# Designing a minibinder against Prevotella prephenate dehydratase

The target is prephenate dehydratase from an unclassified Prevotella.

Target sequence: MCDPWNADSLRDLHQVDKASLVFAVPHEEGQLSQILSIFSFYKINLTKIQSLPIIGREWEYLFYVDVTYNDYIRYRQSIDAVRPLTKALKILGEYVAKN

Starting binder: EEERRRPFPFTLDLEALENGDERAARRLERMLERLRRVPDEAARIAIEAFSAILPYLRSQGYTGAAEALERFLEIIRRR

Every structure and binding outcome here is computed, and none is measured.

1. The first design swaps Asp13 to Leu and Ile45 to Tyr in the starting binder. Asp13 only grazes target Thr47 and Lys48, while Ile45, on the binder's third helix, rests against target His27, Trp59 and Tyr61. Predicted affinity is far lower, and no reliable binding pose emerges. Tyrosine may be too bulky for that aromatic cluster, though the Asp13 swap could also be responsible. The starting binder remains the parent, meaning the best design so far.

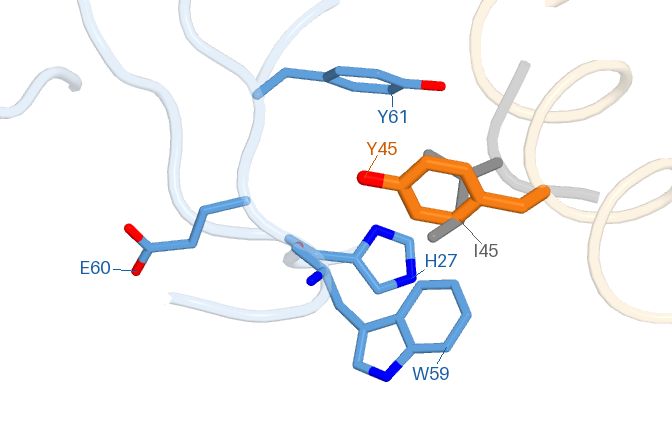
Ile45 to Tyr, overlaid on the parent's pose, with the old side chain in gray, the new in orange, and target His27, Trp59, Glu60 and Tyr61 in blue. These views use one predicted model apiece and draw its polar contacts as dashes; the text follows the consensus of the predictions, so the two can differ.

2. Next come Phe10 to Leu, Leu12 to Met and Ala46 to Asp. On the binder's strand, Phe10 and Leu12 make backbone hydrogen bonds with target Ser51 and Ile49, respectively. Phe10 also contacts target Phe63, and Ala46 brushes target Tyr61. The modelled interface deteriorates sharply, leaving the binder without a dependable position. Losing the ring could undermine the strand pairing, and a carboxylate beside an aromatic surface may add a desolvation cost.

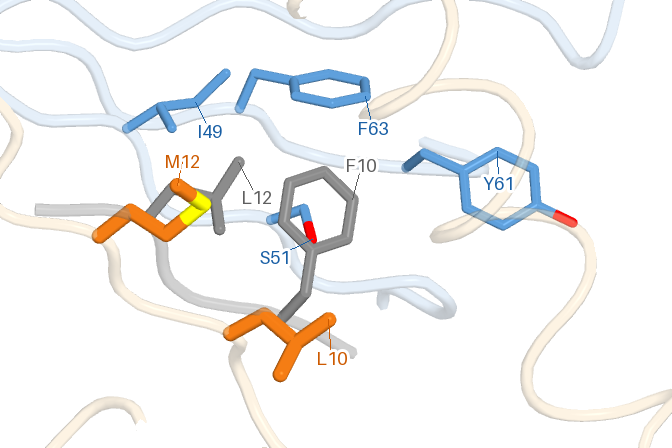
Phe10 to Leu and Leu12 to Met, with target Ile49, Ser51, Tyr61 and Phe63.

3. This design combines Phe10 to Arg, Glu41 to Ala and Ile45 to Leu. Phe10 lies against target Ser51 and Phe63, Glu41 skims target Trp59, and Ile45 meets the aromatic cluster. The predicted effect is strongly negative. There is no trustworthy complex to inspect, but placing a charge against target Phe63 is a plausible cause. Leucine's different branching at position 45 could matter too.

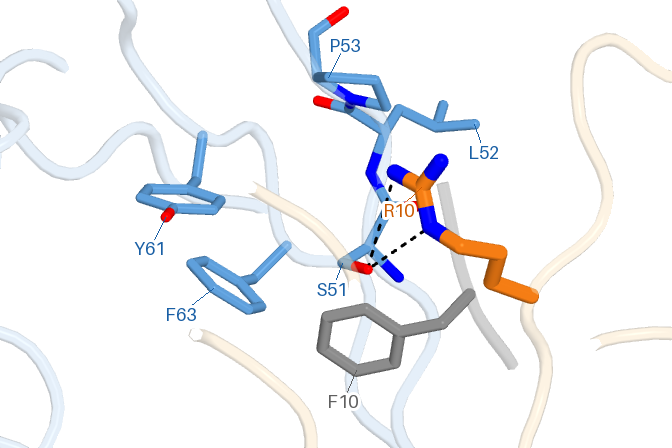
Phe10 to Arg, with target Ser51, Leu52, Pro53, Tyr61 and Phe63.

4. Phe10 to His changes the ring beside target Ser51 and Phe63, while Tyr62 to Ile changes a binder loop residue in faint contact with target Leu46 and Thr47. The pair is expected to reduce affinity greatly, and the binder cannot be placed with confidence. Histidine is smaller and more polar than phenylalanine, so aromaticity alone may be insufficient here, although the loop swap clouds that reading.

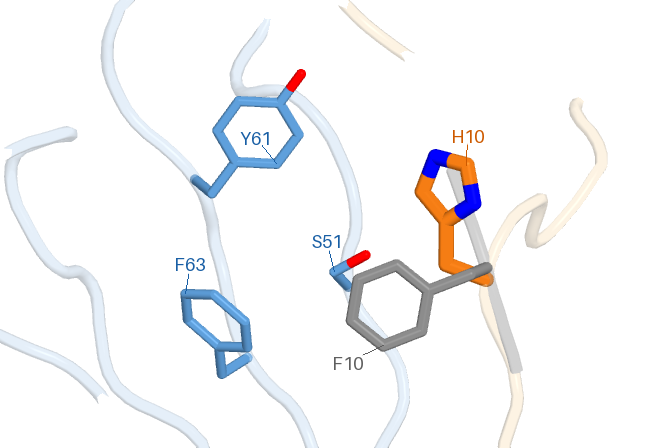
Phe10 to His, with target Ser51, Tyr61 and Phe63.

5. The swaps are Phe8 to Pro, Phe10 to Trp and Gln60 to Met. Phe8's backbone hydrogen-bonds to target Tyr61, Phe10 contacts target Ser51 and Phe63, and Gln60 just reaches target Ser40, Ile44 and Asn45. The modelled interface improves, and this becomes the parent. Trp10 keeps the strand pairing and adds target Ile49 to its contacts, while Met60 settles against target Ser40, Lys43 and Asn45. Binder Leu14 also reaches Ile49, but Pro8 has no lasting contact. Broader nonpolar packing probably outweighs the lost hydrogen bond.

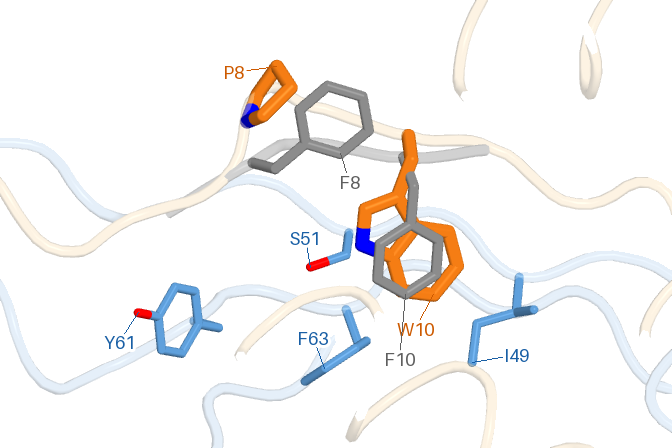
Phe10 to Trp and Phe8 to Pro, with target Ile49, Ser51, Tyr61 and Phe63.

6. Arg6 to Lys, Pro7 to Ile and Trp10 to Asp go in together. In the binder's opening loop, Arg6 touches target Pro53 and Pro7 touches target Tyr61; Trp10 covers target Ile49, Ser51 and Phe63. Predicted affinity is much lower, with no credible pose. The likeliest cause is aspartate, which is short, charged and poorly suited to covering a hydrophobic patch.

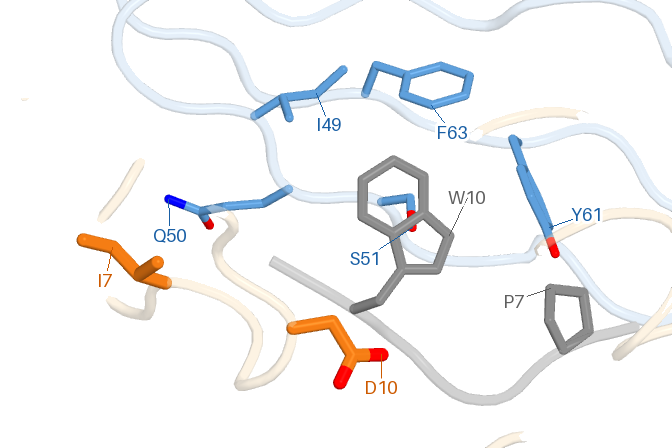
Trp10 to Asp and Pro7 to Ile, with target Ile49, Gln50, Ser51, Tyr61 and Phe63.

7. This design pairs Leu14 to Gln with Tyr62 to Ile. Leu14, on the first helix, nestles against target Leu46, Thr47 and Ile49 and shares a backbone hydrogen bond with Thr47. Tyr62 sits at the fringe of target Asn45, Leu46 and Thr47. The predicted effect is heavily negative, and the binding mode becomes uncertain. A polar amide may be a poor substitute for leucine, but Ile62 also appears in design 4 and could contribute to both losses.

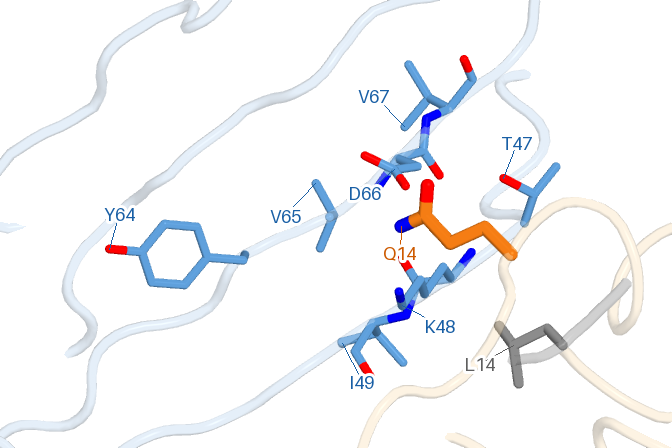
Leu14 to Gln, overlaid on the parent's pose, with target Thr47, Lys48, Ile49, Tyr64, Val65, Asp66 and Val67.

8. Here the swaps are Pro7 to Gln, Trp10 to Tyr and Tyr56 to Phe. Pro7 meets target Tyr61, and Trp10 covers the patch around target Phe63. Tyr56, on the third helix, lies among target Leu36, Phe39, Ser40 and Leu46 and hydrogen-bonds to the target backbone at Ile44 and Leu46. The modelled interface deteriorates severely, with no convincing arrangement left. Phenylalanine lacks the hydroxyl for those bonds, while Tyr10 may bring an unwelcome hydroxyl to a largely nonpolar site.

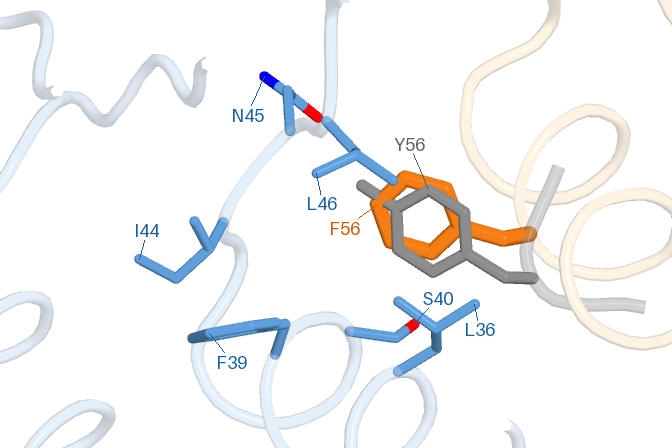
Tyr56 to Phe, with target Leu36, Phe39, Ser40, Ile44, Asn45 and Leu46.

9. Arg5 to Ile accompanies Leu12 to Gln and Leu14 to Gly. Arg5 has no stable target contact, whereas both leucines touch target Ile49 and hydrogen-bond to the backbone of its strand. These swaps are expected to reduce affinity substantially, and no reliable pose results. Removing both leucines probably strips the packing that supports the strand pairing, and glycine may also loosen the first helix.

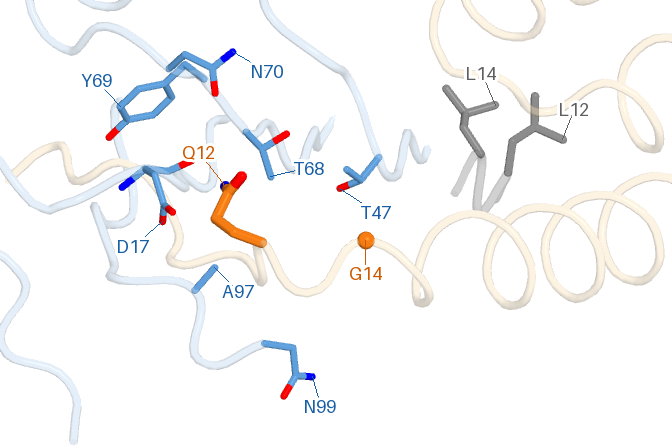
Leu14 to Gly and Leu12 to Gln, overlaid on the parent's pose, with target Asp17, Thr47, Thr68, Tyr69, Asn70, Ala97 and Asn99.

10. The next design has Trp10 to Phe, Ala49 to Gln and Glu74 to Arg. Trp10 spans target Ile49, Ser51 and Phe63, binder Ala49 grazes target Leu32, and Glu74 makes no steady contact. Predicted affinity is essentially unchanged, so the parent stays. Phe10 holds on to target Ser51 alone, while Gln49 reaches from the third helix to target Leu32 and Phe63. The longer side chain may make up for the smaller ring.

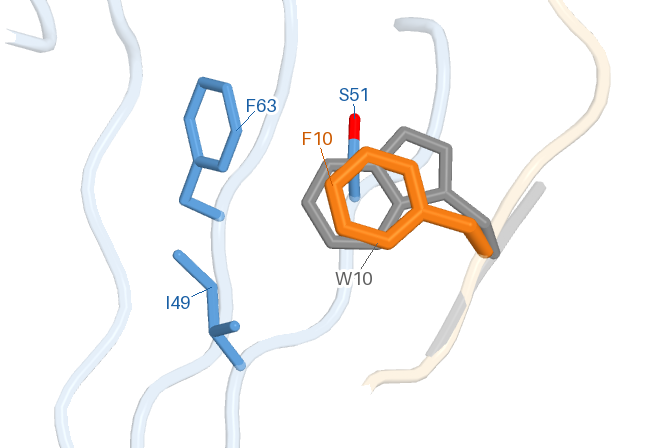
Trp10 to Phe, with target Ile49, Ser51 and Phe63.

11. Asp13 to Glu, Ala49 to Ile and Tyr56 to Phe follow. Asp13 lightly touches target Thr47 and Lys48, Ala49 skims target Leu32, and Tyr56 bonds to the backbone of target Ile44 and Leu46. The predicted effect is strongly negative, without a dependable complex. A second large loss involving Phe56 suggests that the hydroxyl matters, though neither design isolates it, and branched Ile49 might crowd its neighbours.

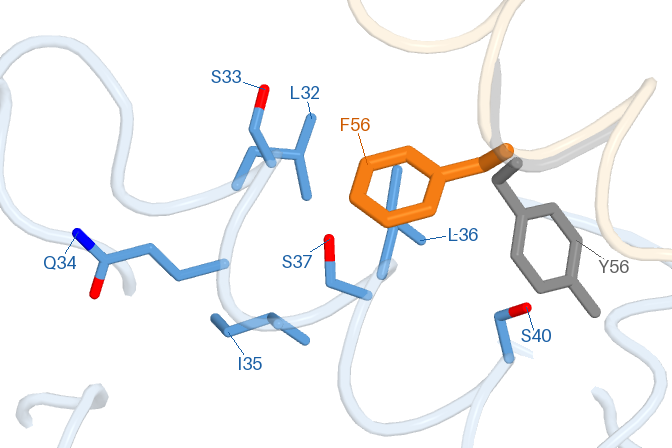
Tyr56 to Phe, overlaid on the parent's pose, with target Leu32, Ser33, Gln34, Ile35, Leu36, Ser37 and Ser40.

12. This design carries Arg6 to Tyr, Pro7 to Ala and Glu15 to Tyr. Arg6 and Pro7 lean on target Pro53 and Tyr61, respectively, and Glu15 both contacts target Thr47 and pairs with its backbone. Predicted affinity is far lower, and the binder's placement is unresolved. Either new tyrosine might be too bulky, but the contacts do not identify a cause.

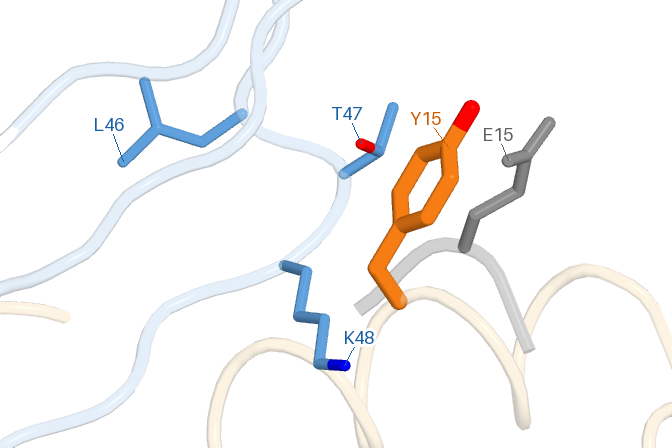
Glu15 to Tyr, overlaid on the parent's pose, with target Leu46, Thr47 and Lys48.

13. The swaps are Glu2 to Pro, Glu48 to Asp and Ala49 to Gln. Neither glutamate has a persistent target contact, and Ala49 only brushes target Leu32. The combination is expected to enhance affinity and becomes the parent. Gln49 again meets target Leu32 and Phe63, Asp48 edges up to target His27, and Pro2 has no steady partner. Binder Arg5 gains a salt bridge to target Glu58. Having Gln49 alongside Trp10 may fill the interface more completely, although no single swap can take the credit.

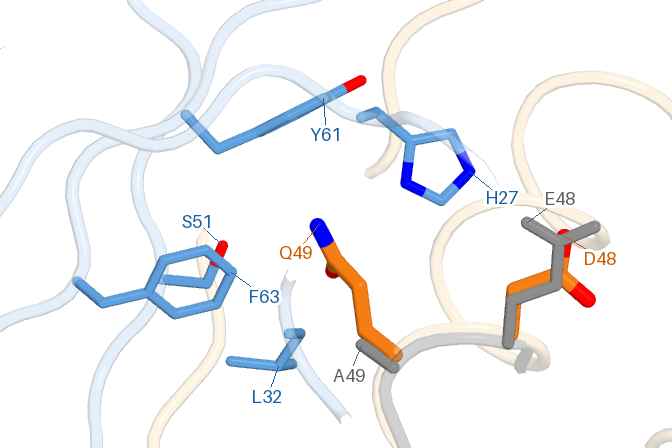
Ala49 to Gln and Glu48 to Asp, with target His27, Leu32, Ser51, Tyr61 and Phe63.

14. Two loop swaps come together, Pro7 to Ala and Tyr62 to Lys. In the current parent, Pro7 rests on target Tyr61 and Tyr62 hydrogen-bonds to target Asn45. Predicted affinity is higher, and both swaps carry forward. Ala7 keeps its contact and adds a backbone hydrogen bond to Tyr61, while Lys62 preserves the bond to Asn45. Binder Pro9 gains contact with target Pro53, though Arg6 loses a bond to the backbone of target Arg57. Alanine has the backbone NH that proline lacks, which may help the loop engage.

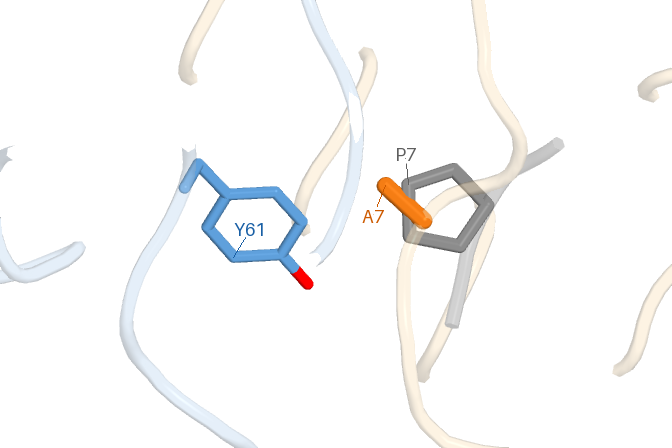
Pro7 to Ala, with target Tyr61.

15. Trp10 to Phe is now combined with Ala43 to Leu and Ile45 to Met. Trp10 contacts target Ile49, Gln50, Ser51 and Phe63, Ala43 has no steady partner, and Ile45 meets target His27, Trp59 and Tyr61. The predicted effect is about neutral, and the parent is kept. Phe10 retains only Ser51, Met45 loses Tyr61, and binder Thr11 lets go of target Gln50. Binder Pro9 picks up target Leu52, but the contacts do not fully explain why these losses cost so little.

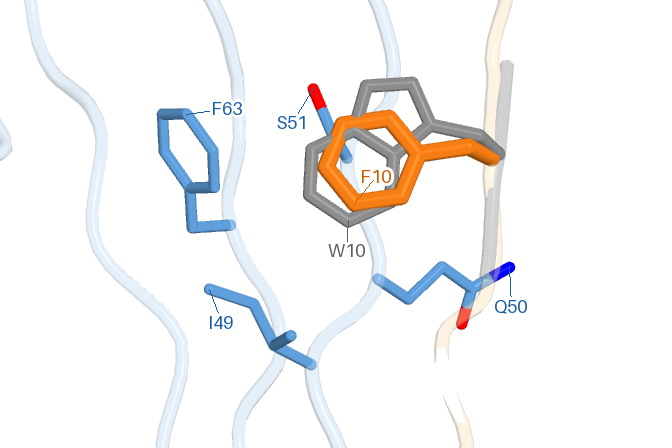
Trp10 to Phe, with target Ile49, Gln50, Ser51 and Phe63.

16. Ile53 to Val and Tyr56 to Arg both alter the third helix. Ile53 bridges target Leu36 and Ile49, while Tyr56 occupies the site by target Phe39 and bonds to the target backbone. The modelled interface deteriorates, so the parent stands. Val53 reaches only Leu36, and Arg56 lies along target Leu36 and Ser37, hydrogen-bonding to the latter. Binder Met60 and Lys62 gain contacts with target Leu46, but Leu14 loses target Ile49 and Ser59 loses its bond to target Ser40. Thinner hydrophobic packing and the missing tyrosine bonds probably both count.

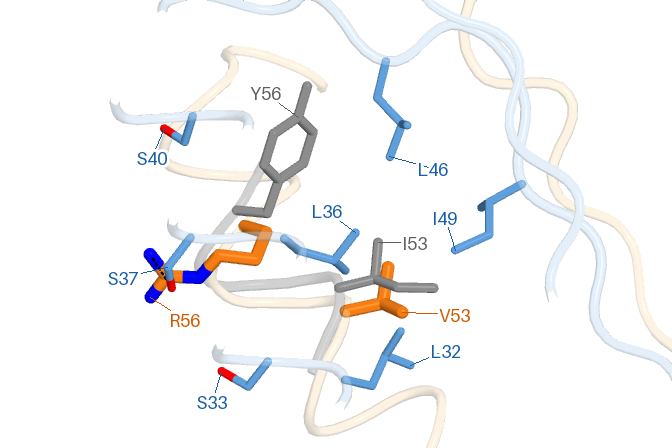
Tyr56 to Arg and Ile53 to Val, with target Leu32, Ser33, Leu36, Ser37, Ser40, Leu46 and Ile49.

17. This design swaps binder Leu32 to Gly, Ile45 to Met and Ser59 to Ala. Leu32, on the second helix, has no stable target contact; Ile45 sits against the aromatic cluster, and Ser59 hydrogen-bonds to target Ser40. Predicted affinity holds roughly level, leaving the parent in place. Met45 contacts target His27, Trp59 and Tyr61, while Ala59 merely grazes Ser40. Flexible methionine seems to fit the cluster, and the serine's bond appears dispensable.

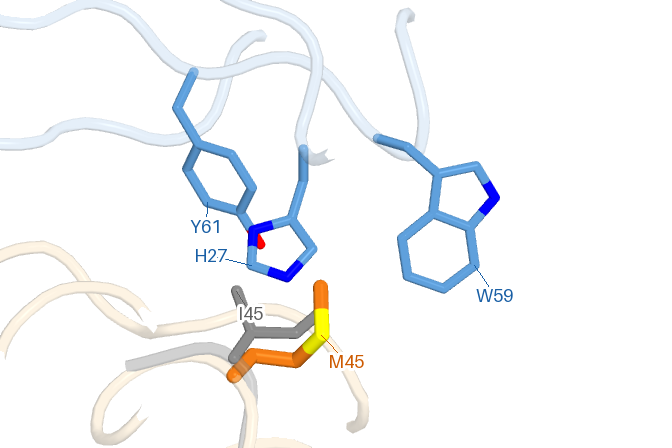
Ile45 to Met, with target His27, Trp59 and Tyr61.

18. Glu15 to Asp joins Glu41 to Asn and Ser59 to Leu. Glu15 pairs with the backbone of target Thr47, Glu41 brushes target Trp59, and Ser59 bonds to target Ser40. The modelled interface is about as good as before, and the swaps are not kept. Asp15 preserves the Thr47 contacts, Asn41 has no steady partner, and Leu59 rests against Ser40. The shorter acid probably suffices because the hydrogen bond at position 15 comes from the main chain.

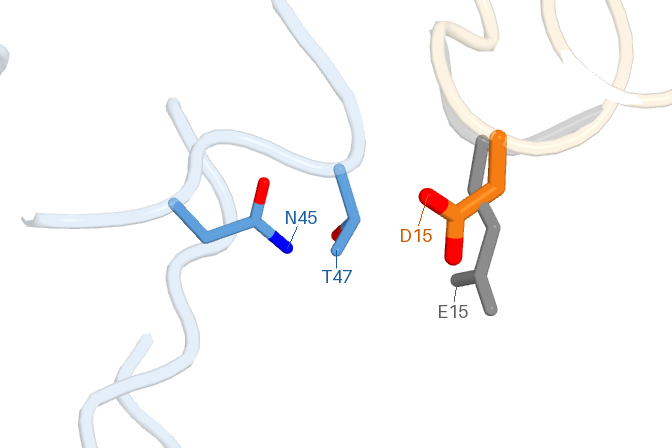
Glu15 to Asp, with target Asn45 and Thr47.

The best overall is design 14, with predicted affinity far higher than the starting binder's and a confidently modelled interface. It carries Glu2 to Pro, Pro7 to Ala, Phe8 to Pro, Phe10 to Trp, Glu48 to Asp, Ala49 to Gln, Gln60 to Met and Tyr62 to Lys.

Final binder: EPERRRAPPWTLDLEALENGDERAARRLERMLERLRRVPDEAARIAIDQFSAILPYLRSMGKTGAAEALERFLEIIRRR

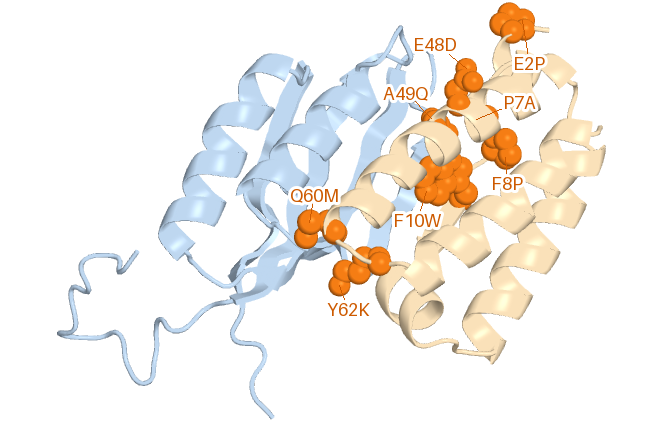
The final complex, with the target in pale blue, the binder in pale orange and side chains that differ from the start as orange spheres.

The predictions favor a binder that pairs its backbone with the target strand at Thr47, Ile49 and Ser51 and supports that pairing with hydrophobic side chains. On the binder, that means Trp or Phe at position 10, with Trp covering more surface, leucines at 12 and 14, and Glu or Asp at 15.

Along the binder's third helix, they favor Ile or Met at 45 against the target's aromatic cluster, Gln49 reaching target Phe63, Ile53 bridging target Leu36 and Ile49, and Tyr56 supplying both a ring and a hydroxyl. Binder Ala7, Asp48, Met60 and Lys62 make peripheral contacts in the best design, while position 59 accepts Ser, Ala or Leu.

Because every design changes several residues, these preferences are inferences. The predictions argue against charged, more polar or nonaromatic replacements at binder position 10, Gln or Gly in place of the leucines at 12 and 14, and giving up Tyr56. Tyr or Leu at 45 and Ile at 62 also deserve caution, since they appear only in designs with much lower predicted affinity.